# A minibinder against phosphoribosylglycinamide formyltransferase 1

A phenylalanine marked this site on phosphoribosylglycinamide formyltransferase 1, sitting where a short helix gave way to a strand, close to a longer, partly hydrophobic helix. All structures and binding outcomes described here were computed, and none was measured.

Target sequence: MHIVSPKFLDRFQDIVINLHPAMPDKFDGINAIKRAYDAFQTGEIESTGVMVHLVTPEVDQGRVLKVKEVPIKKEDELADLENRMHETEHILLVKAVRDFVNDL

Starting binder, 63 residues: SPNYFIMINIFGPLPEELKNELVEILIEAAEKRLGRKFNKEEREEIEAELYKSFEKYPKKKLQ

Predicted structure:
Amino acid sequence: MHIVSPKFLDRFQDIVINLHPAMPDKFDGINAIKRAYDAFQTGEIESTGVMVHLVTPEVDQGRVLKVKEVPIKKEDELADLENRMHETEHILLVKAVRDFVNDL
Amino acid sequence: SPNYFIMINIFGPLPEELKNELVEILIEAAEKRLGRKFNKEEREEIEAELYKSFEKYPKKKLQ
């Protein structure tokens, strides 16, 4: 983040919202969608999800704003799941941000 | 009431359409709190900062 810092921007609070392309506590790190796809192929899971949450500067621990379960299908190729996930991510992130800012 | 500037950290790049939608939502919320619309100079400055905030933020998310 580059601070261009006119004093106008000093009137805004810095809030970090993060989208995790998995259910809470699942598939942390890179390639979460692919790792969920592979886990489905081995029978470890039946579905995955998308989570939107706050992040604080002190810890990567924040309030969960929205969660949406996303099914994985036997006929899916990885790209099918990726597309379904990306569509879900879009909708969920917009809803989460809108609801968050409208709460004050 | 707090002033809100929302920085969004997303795993991977956001599609341009989604960025535009979020920017509009965030600007509208800030104007509501401010009690007026931003002038063109203010809006351009805020938009630039918001679009920068959508850059990949690689800390723990890239492990």
């Amino acid at each position: 983040m580059h601070i261009v810092s006119p004093k106008f921007l000093d009137r805004f609070q810095d809030i970090v919202i993060n989208l995790h392309p998995a259910m809470p506590d699942k598939f942390d790190g890179i390639n979460a969608i692919k790792r969920a796809y592979d886990a489905f192929q081995t029978g470890e899971i039946e579905s995955t999800g998308v989570m939107v949450h706050l992040v604080t500067p002190e810890v990567d621990q924040g309030r969960v704003l929205k969660v949406k379960e996303v099914p994985i299908k036997k006929e899916d190729e990885l790209a099918d799941l990726e597309n379904r996930m990306h569509e879900t991510e879009h909708i969920l992130l917009v809803k989460a941000v809108r609801d968050f800012v409208n709460d004050l | 009431s707090p002033n809100y500037f929302i920085m969004i950290n997303i795993f991977g790049p956001l599609p341009e359409e989604l960025k535009n939608e979020l920017v509009e939502i965030l600007i509208e919320a800030a104007e509501k709190r401010l009690g007026r619309k931003f002038n063109k100079e203010e809006r351009e400055e805020i938009e630039a900062e918001l679009y920068k905030s959508f850059e990949k933020y690689p800390k723990k998310k890239l492990q």

The binder's strand paired with target Q13, I15 and I17. Its first helix lay along target H90 to V101, while its second met target F8 and F12. This starting design served as the current lead.

## The second helix, tail and first helix

E45Q in the binder's second helix and L62K in its tail left predicted binding about the same. Where glutamate had grazed target L9, Q45 hydrogen-bonded to the backbone of target V4. K62 only brushed the target, and neither substitution was kept.

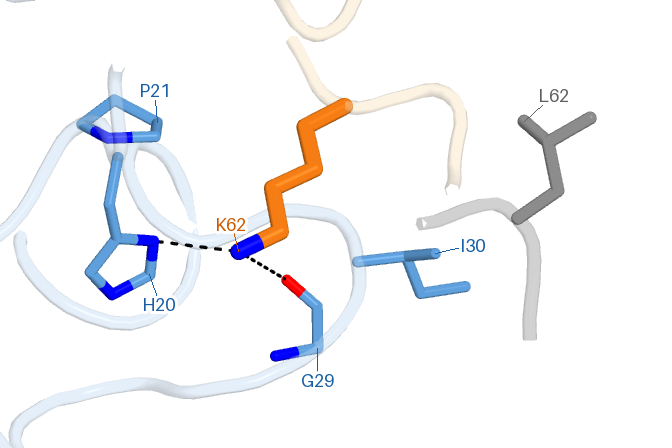
Binder L62K near target H20, P21, G29 and I30, with the old side chain gray, the new one orange and target residues blue. These views use one predicted model apiece and draw its polar contacts as dashes; the text goes by what most predictions agree on, which may be fewer bonds.

E21G, in the binder's first helix, was predicted to weaken binding. Glycine lost the glutamate's hydrogen bond to target H90 and its contact with target V94, and may also have loosened the helix.

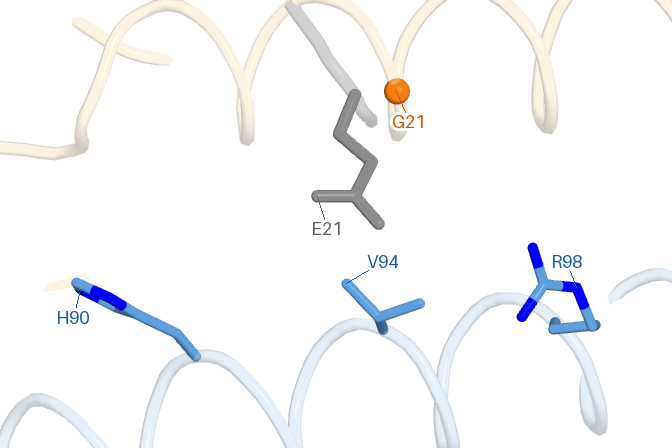
Binder E21G beside target H90, V94 and R98.

## The strand and its flanking helices

With Y4F in the binder's strand, the modelled interface fared about the same. Tyrosine had made no lasting target contact, and the phenylalanine's contact with target R11 brought no evident benefit.

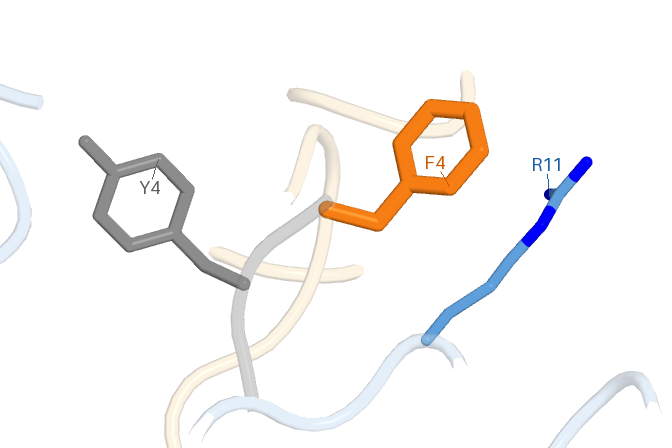
Binder Y4F beside target R11.

A design carrying L18N in the first helix was predicted to bind worse. Both side chains touched target H90, but binder E21 exchanged its hydrogen bond to that histidine for a salt bridge with target R98. A polar amide probably suited the nearby target L93 and V94 less well than leucine.

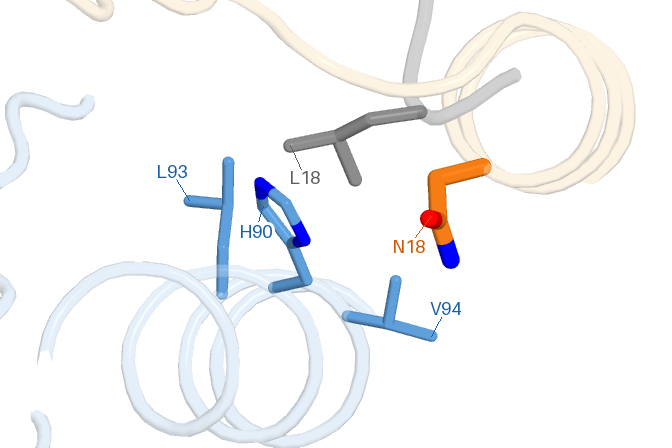
Binder L18N with target H90, L93 and V94.

E49P, in the binder's second helix, made little difference to predicted binding. Glutamate had skimmed target L9, and proline merely skimmed target L9 and F12, suggesting a peripheral position.

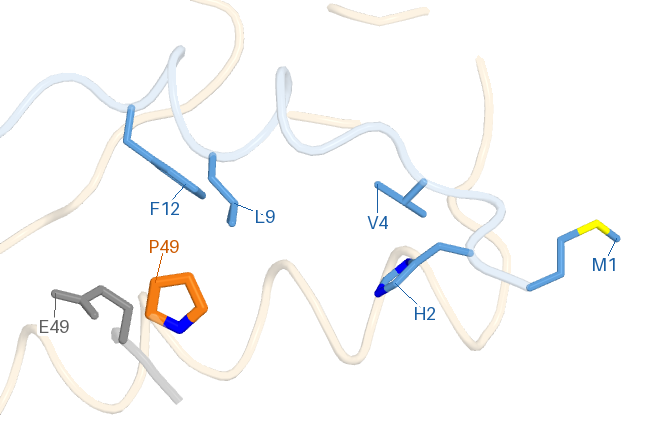
Binder E49P near target V4, L9 and F12.

Combining N3F in the binder's opening loop with F5W in its strand left predicted binding essentially unchanged. Position 3 traded a hydrogen bond to the backbone of target R11 for backbone pairing with target Q13. Tryptophan still covered target F12 and also reached target L9, so extra bulk seemed tolerated. The starting design remained the current lead.

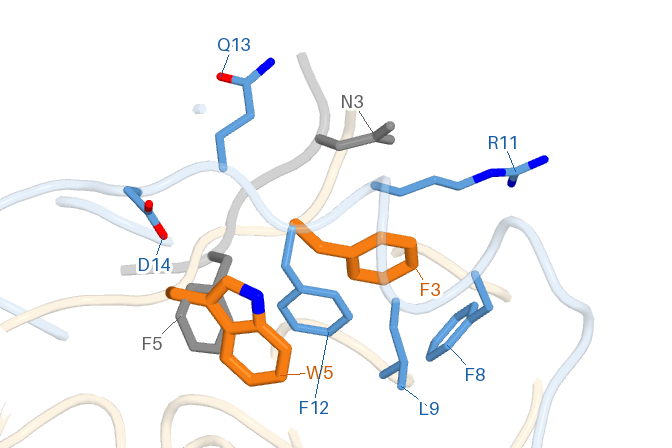
Binder N3F and F5W with target L9, R11, F12 and Q13.

## The loop after the strand and the helical contacts

F11P, in the loop after the binder's strand, and E45M were together predicted to improve binding. The binder shifted, and P11 settled against target L19 and P21, whereas phenylalanine had only grazed target N18 and L19. M45 replaced a marginal, charged contact with hydrophobic packing against target P6, F8 and L9. Either substitution could have helped, and both were carried forward in the current lead.

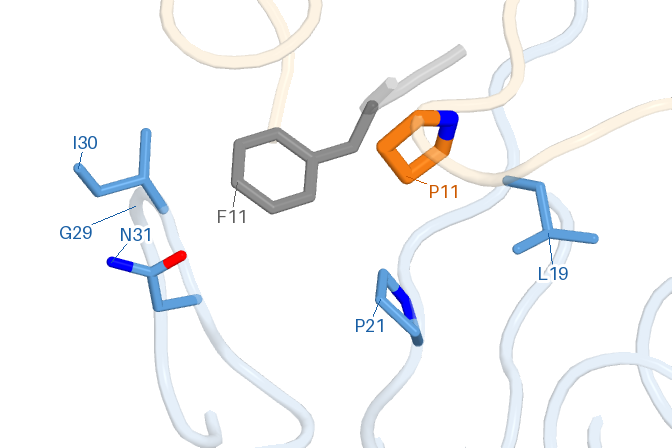
Binder F11P near target L19, P21 and I30.

The modelled interface deteriorated sharply with E21D and L22M in the binder's first helix. In the current lead, E21 formed a salt bridge with target R98; the shorter aspartate hydrogen-bonded to target H90 instead. Methionine retained leucine's contacts with target L93, V94 and V97, but the binder moved, and its P13 and P15 lost their hold on target H86 and H90. The two substitutions' effects could not be separated.

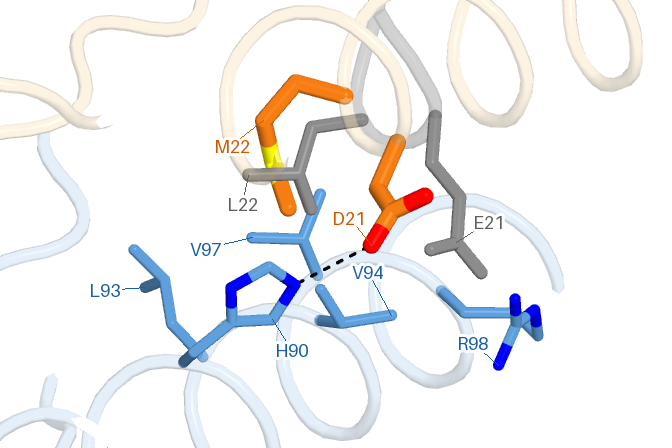
Binder E21D and L22M facing target H90, L93, V94, V97 and R98.

I25W in the binder's first helix and Q63W at its tip were predicted to impair binding. W25 added target V94 to isoleucine's contact with target R98, and W63 rested on target G29, which glutamine had only brushed. However, binder E21 lost its salt bridge, and binder L22 and L26 lost target V94 and V97, respectively. The large ring at 25 may have crowded the helices, although it was not tested alone.

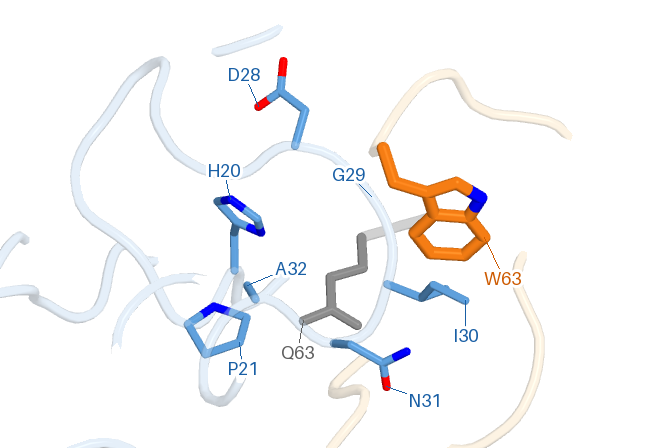
Binder Q63W near target H20, P21, G29 and A32.

## Around target F12 and Q13

The design with F5K in its strand was predicted to bind far worse. Lysine left target F12 for target R11, backbone pairing with target Q13 disappeared, and the binder shifted. A charged side chain was probably a poor replacement for hydrophobic cover over the target's ring.

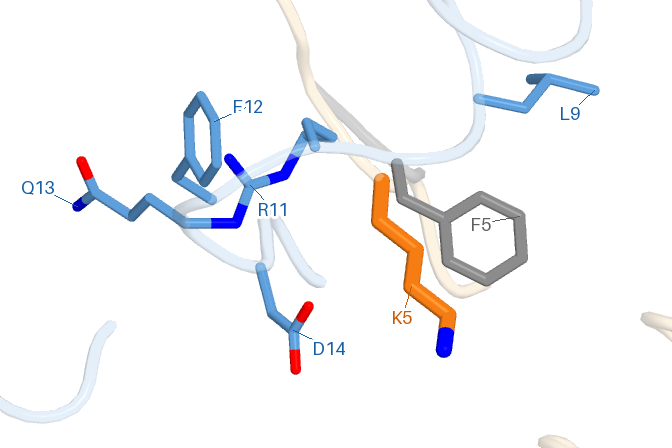
Binder F5K with target R11, F12 and Q13.

Binder Y4F, now made on the lead containing P11 and M45, was predicted to weaken binding greatly. Here tyrosine lay against target Q13, I15 and L104, while phenylalanine retained only Q13. The hydroxyl apparently mattered once this residue had joined the interface, though no hydrogen bond was identified to explain why.

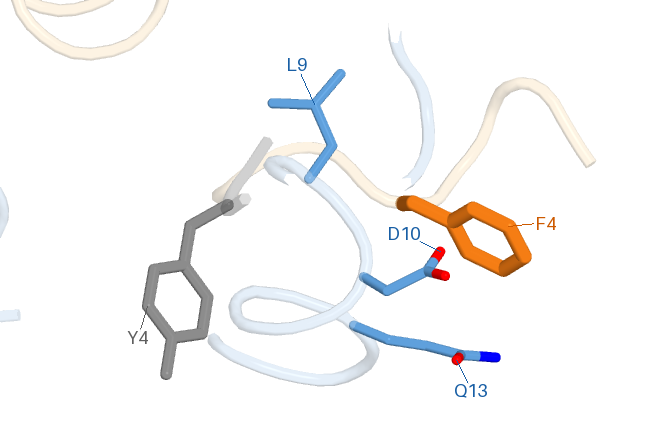
Binder Y4F near target L9, D10 and Q13.

The modelled interface improved with A30M in the binder's first helix. Alanine had scarcely reached target F12, whereas the longer, flexible methionine packed against it, plausibly filling a hydrophobic gap. Although binder R33 lost contact with target L104, this design became the current lead.

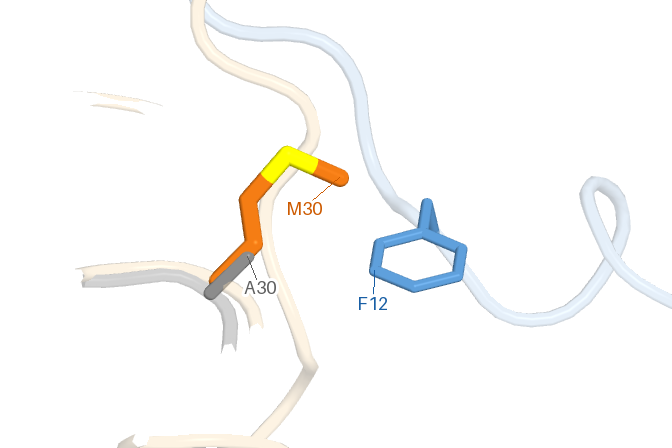
Binder A30M beside target F12.

Pairing Y4F with E41A in the binder's second helix was predicted to impair binding severely. Position 4 again lost target I15 and L104, and the binder moved, giving up backbone pairing with target Q13. Neither residue at 41 made a steady target contact. Given its preceding result alone, Y4F was the likelier cause.

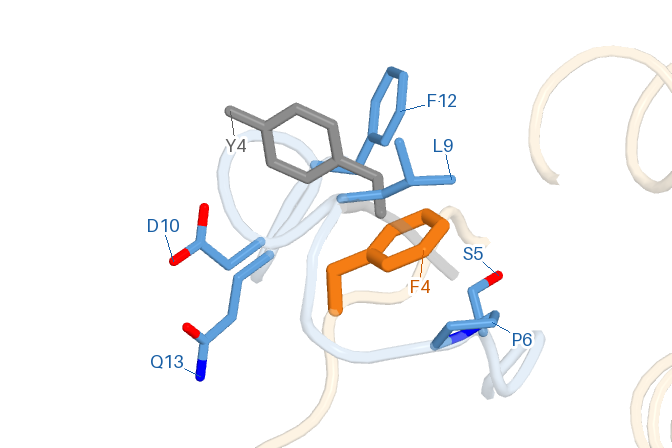
Binder Y4F near target L9, D10, F12 and Q13.

## The paired strands and the target's short helix

Predicted binding held steady with F5L and M7L in the binder's strand. L5 preserved the contact with target F12, and the side chain at 7 moved from target D14 to V16. Backbone pairing survived, suggesting that position 5 needed hydrophobicity more than aromaticity. The pair was not retained.

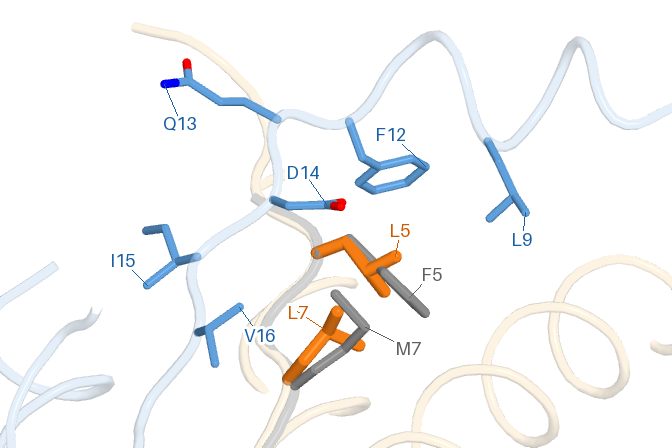
Binder F5L and M7L along target F12, Q13, D14, I15 and V16.

The M45A design was predicted to bind about as well as the current lead, which stayed in place. Methionine had touched target V4, P6 and L9, while alanine reached only P6. This tolerance suggested that F11P had supplied more of the earlier joint gain.

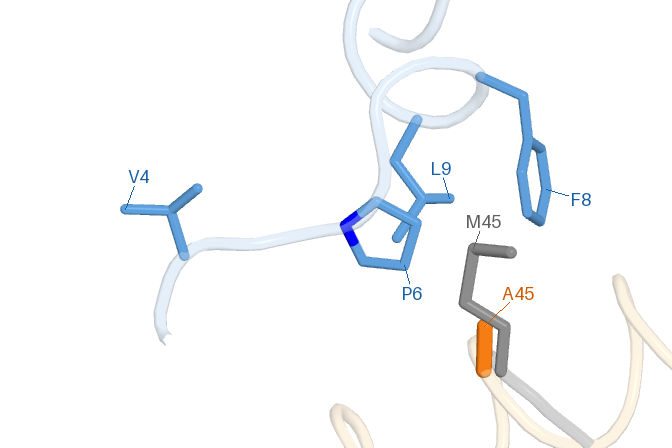
Binder M45A with target V4, P6, F8 and L9.

With M7L and M30F, the binder was predicted to bind far worse. L7 again exchanged target D14 for V16, and F30 touched target F8 as well as F12. The binder shifted, and its P2 and N3 lost their contacts with target Q13. Because M7L had been tolerated alongside F5L, the rigid ring at 30 was the more plausible cause, though it was not isolated.

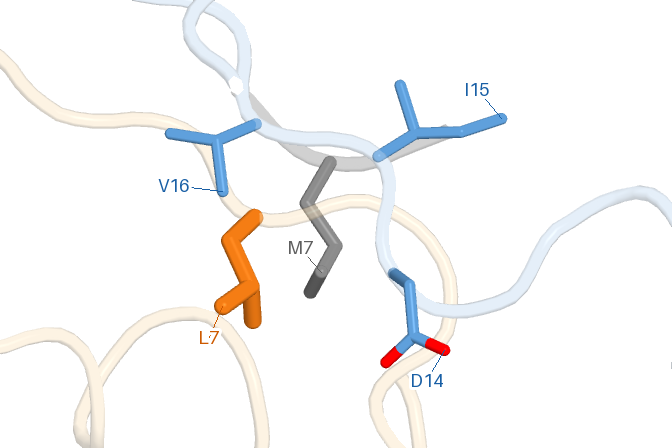
Binder M7L beside target D14, I15 and V16.

## The whole interface

The best design carried F11P, A30M and E45M. It was predicted to bind far better than the starting binder, with a confidently modelled interface.

Final sequence: SPNYFIMINIPGPLPEELKNELVEILIEAMEKRLGRKFNKEEREMIEAELYKSFEKYPKKKLQ

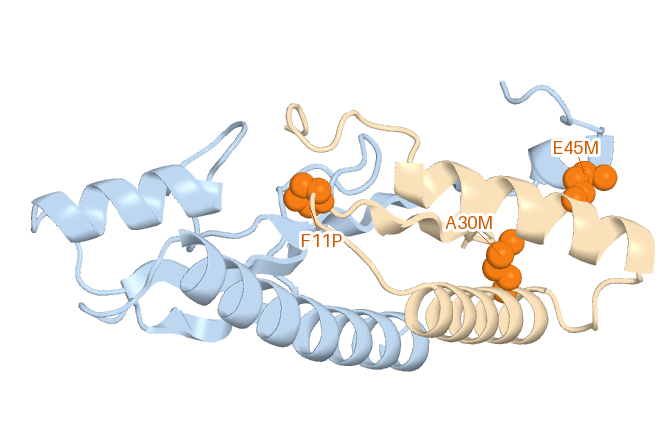
The final complex, with the target pale blue, the binder pale orange and the side chains from F11P, A30M and E45M as orange spheres.

The predictions favored a binder whose residues 3 to 9 paired with the backbone of target Q13 to L19. Within that stretch, they favored tyrosine at 4 against target Q13, I15 and L104, and a hydrophobic residue at 5 against target F12. Flexible methionine at binder position 30 added cover for that ring, and proline at 11 appeared to suit target L19 and P21. Along the target's long helix, the preferred binder had leucines at 18 and 22, isoleucine at 25, and glutamate at 21 within reach of target R98. Binder positions 45 and 49 were permissive.

The predictions disfavored lysine at binder position 5, asparagine at 18, glycine at 21, and removal of the Y4 hydroxyl once that residue was engaged. On the less certain evidence of paired substitutions, they also argued against aspartate at 21 and large aromatic rings at 25 or 30, where new local contacts came with losses elsewhere in the interface.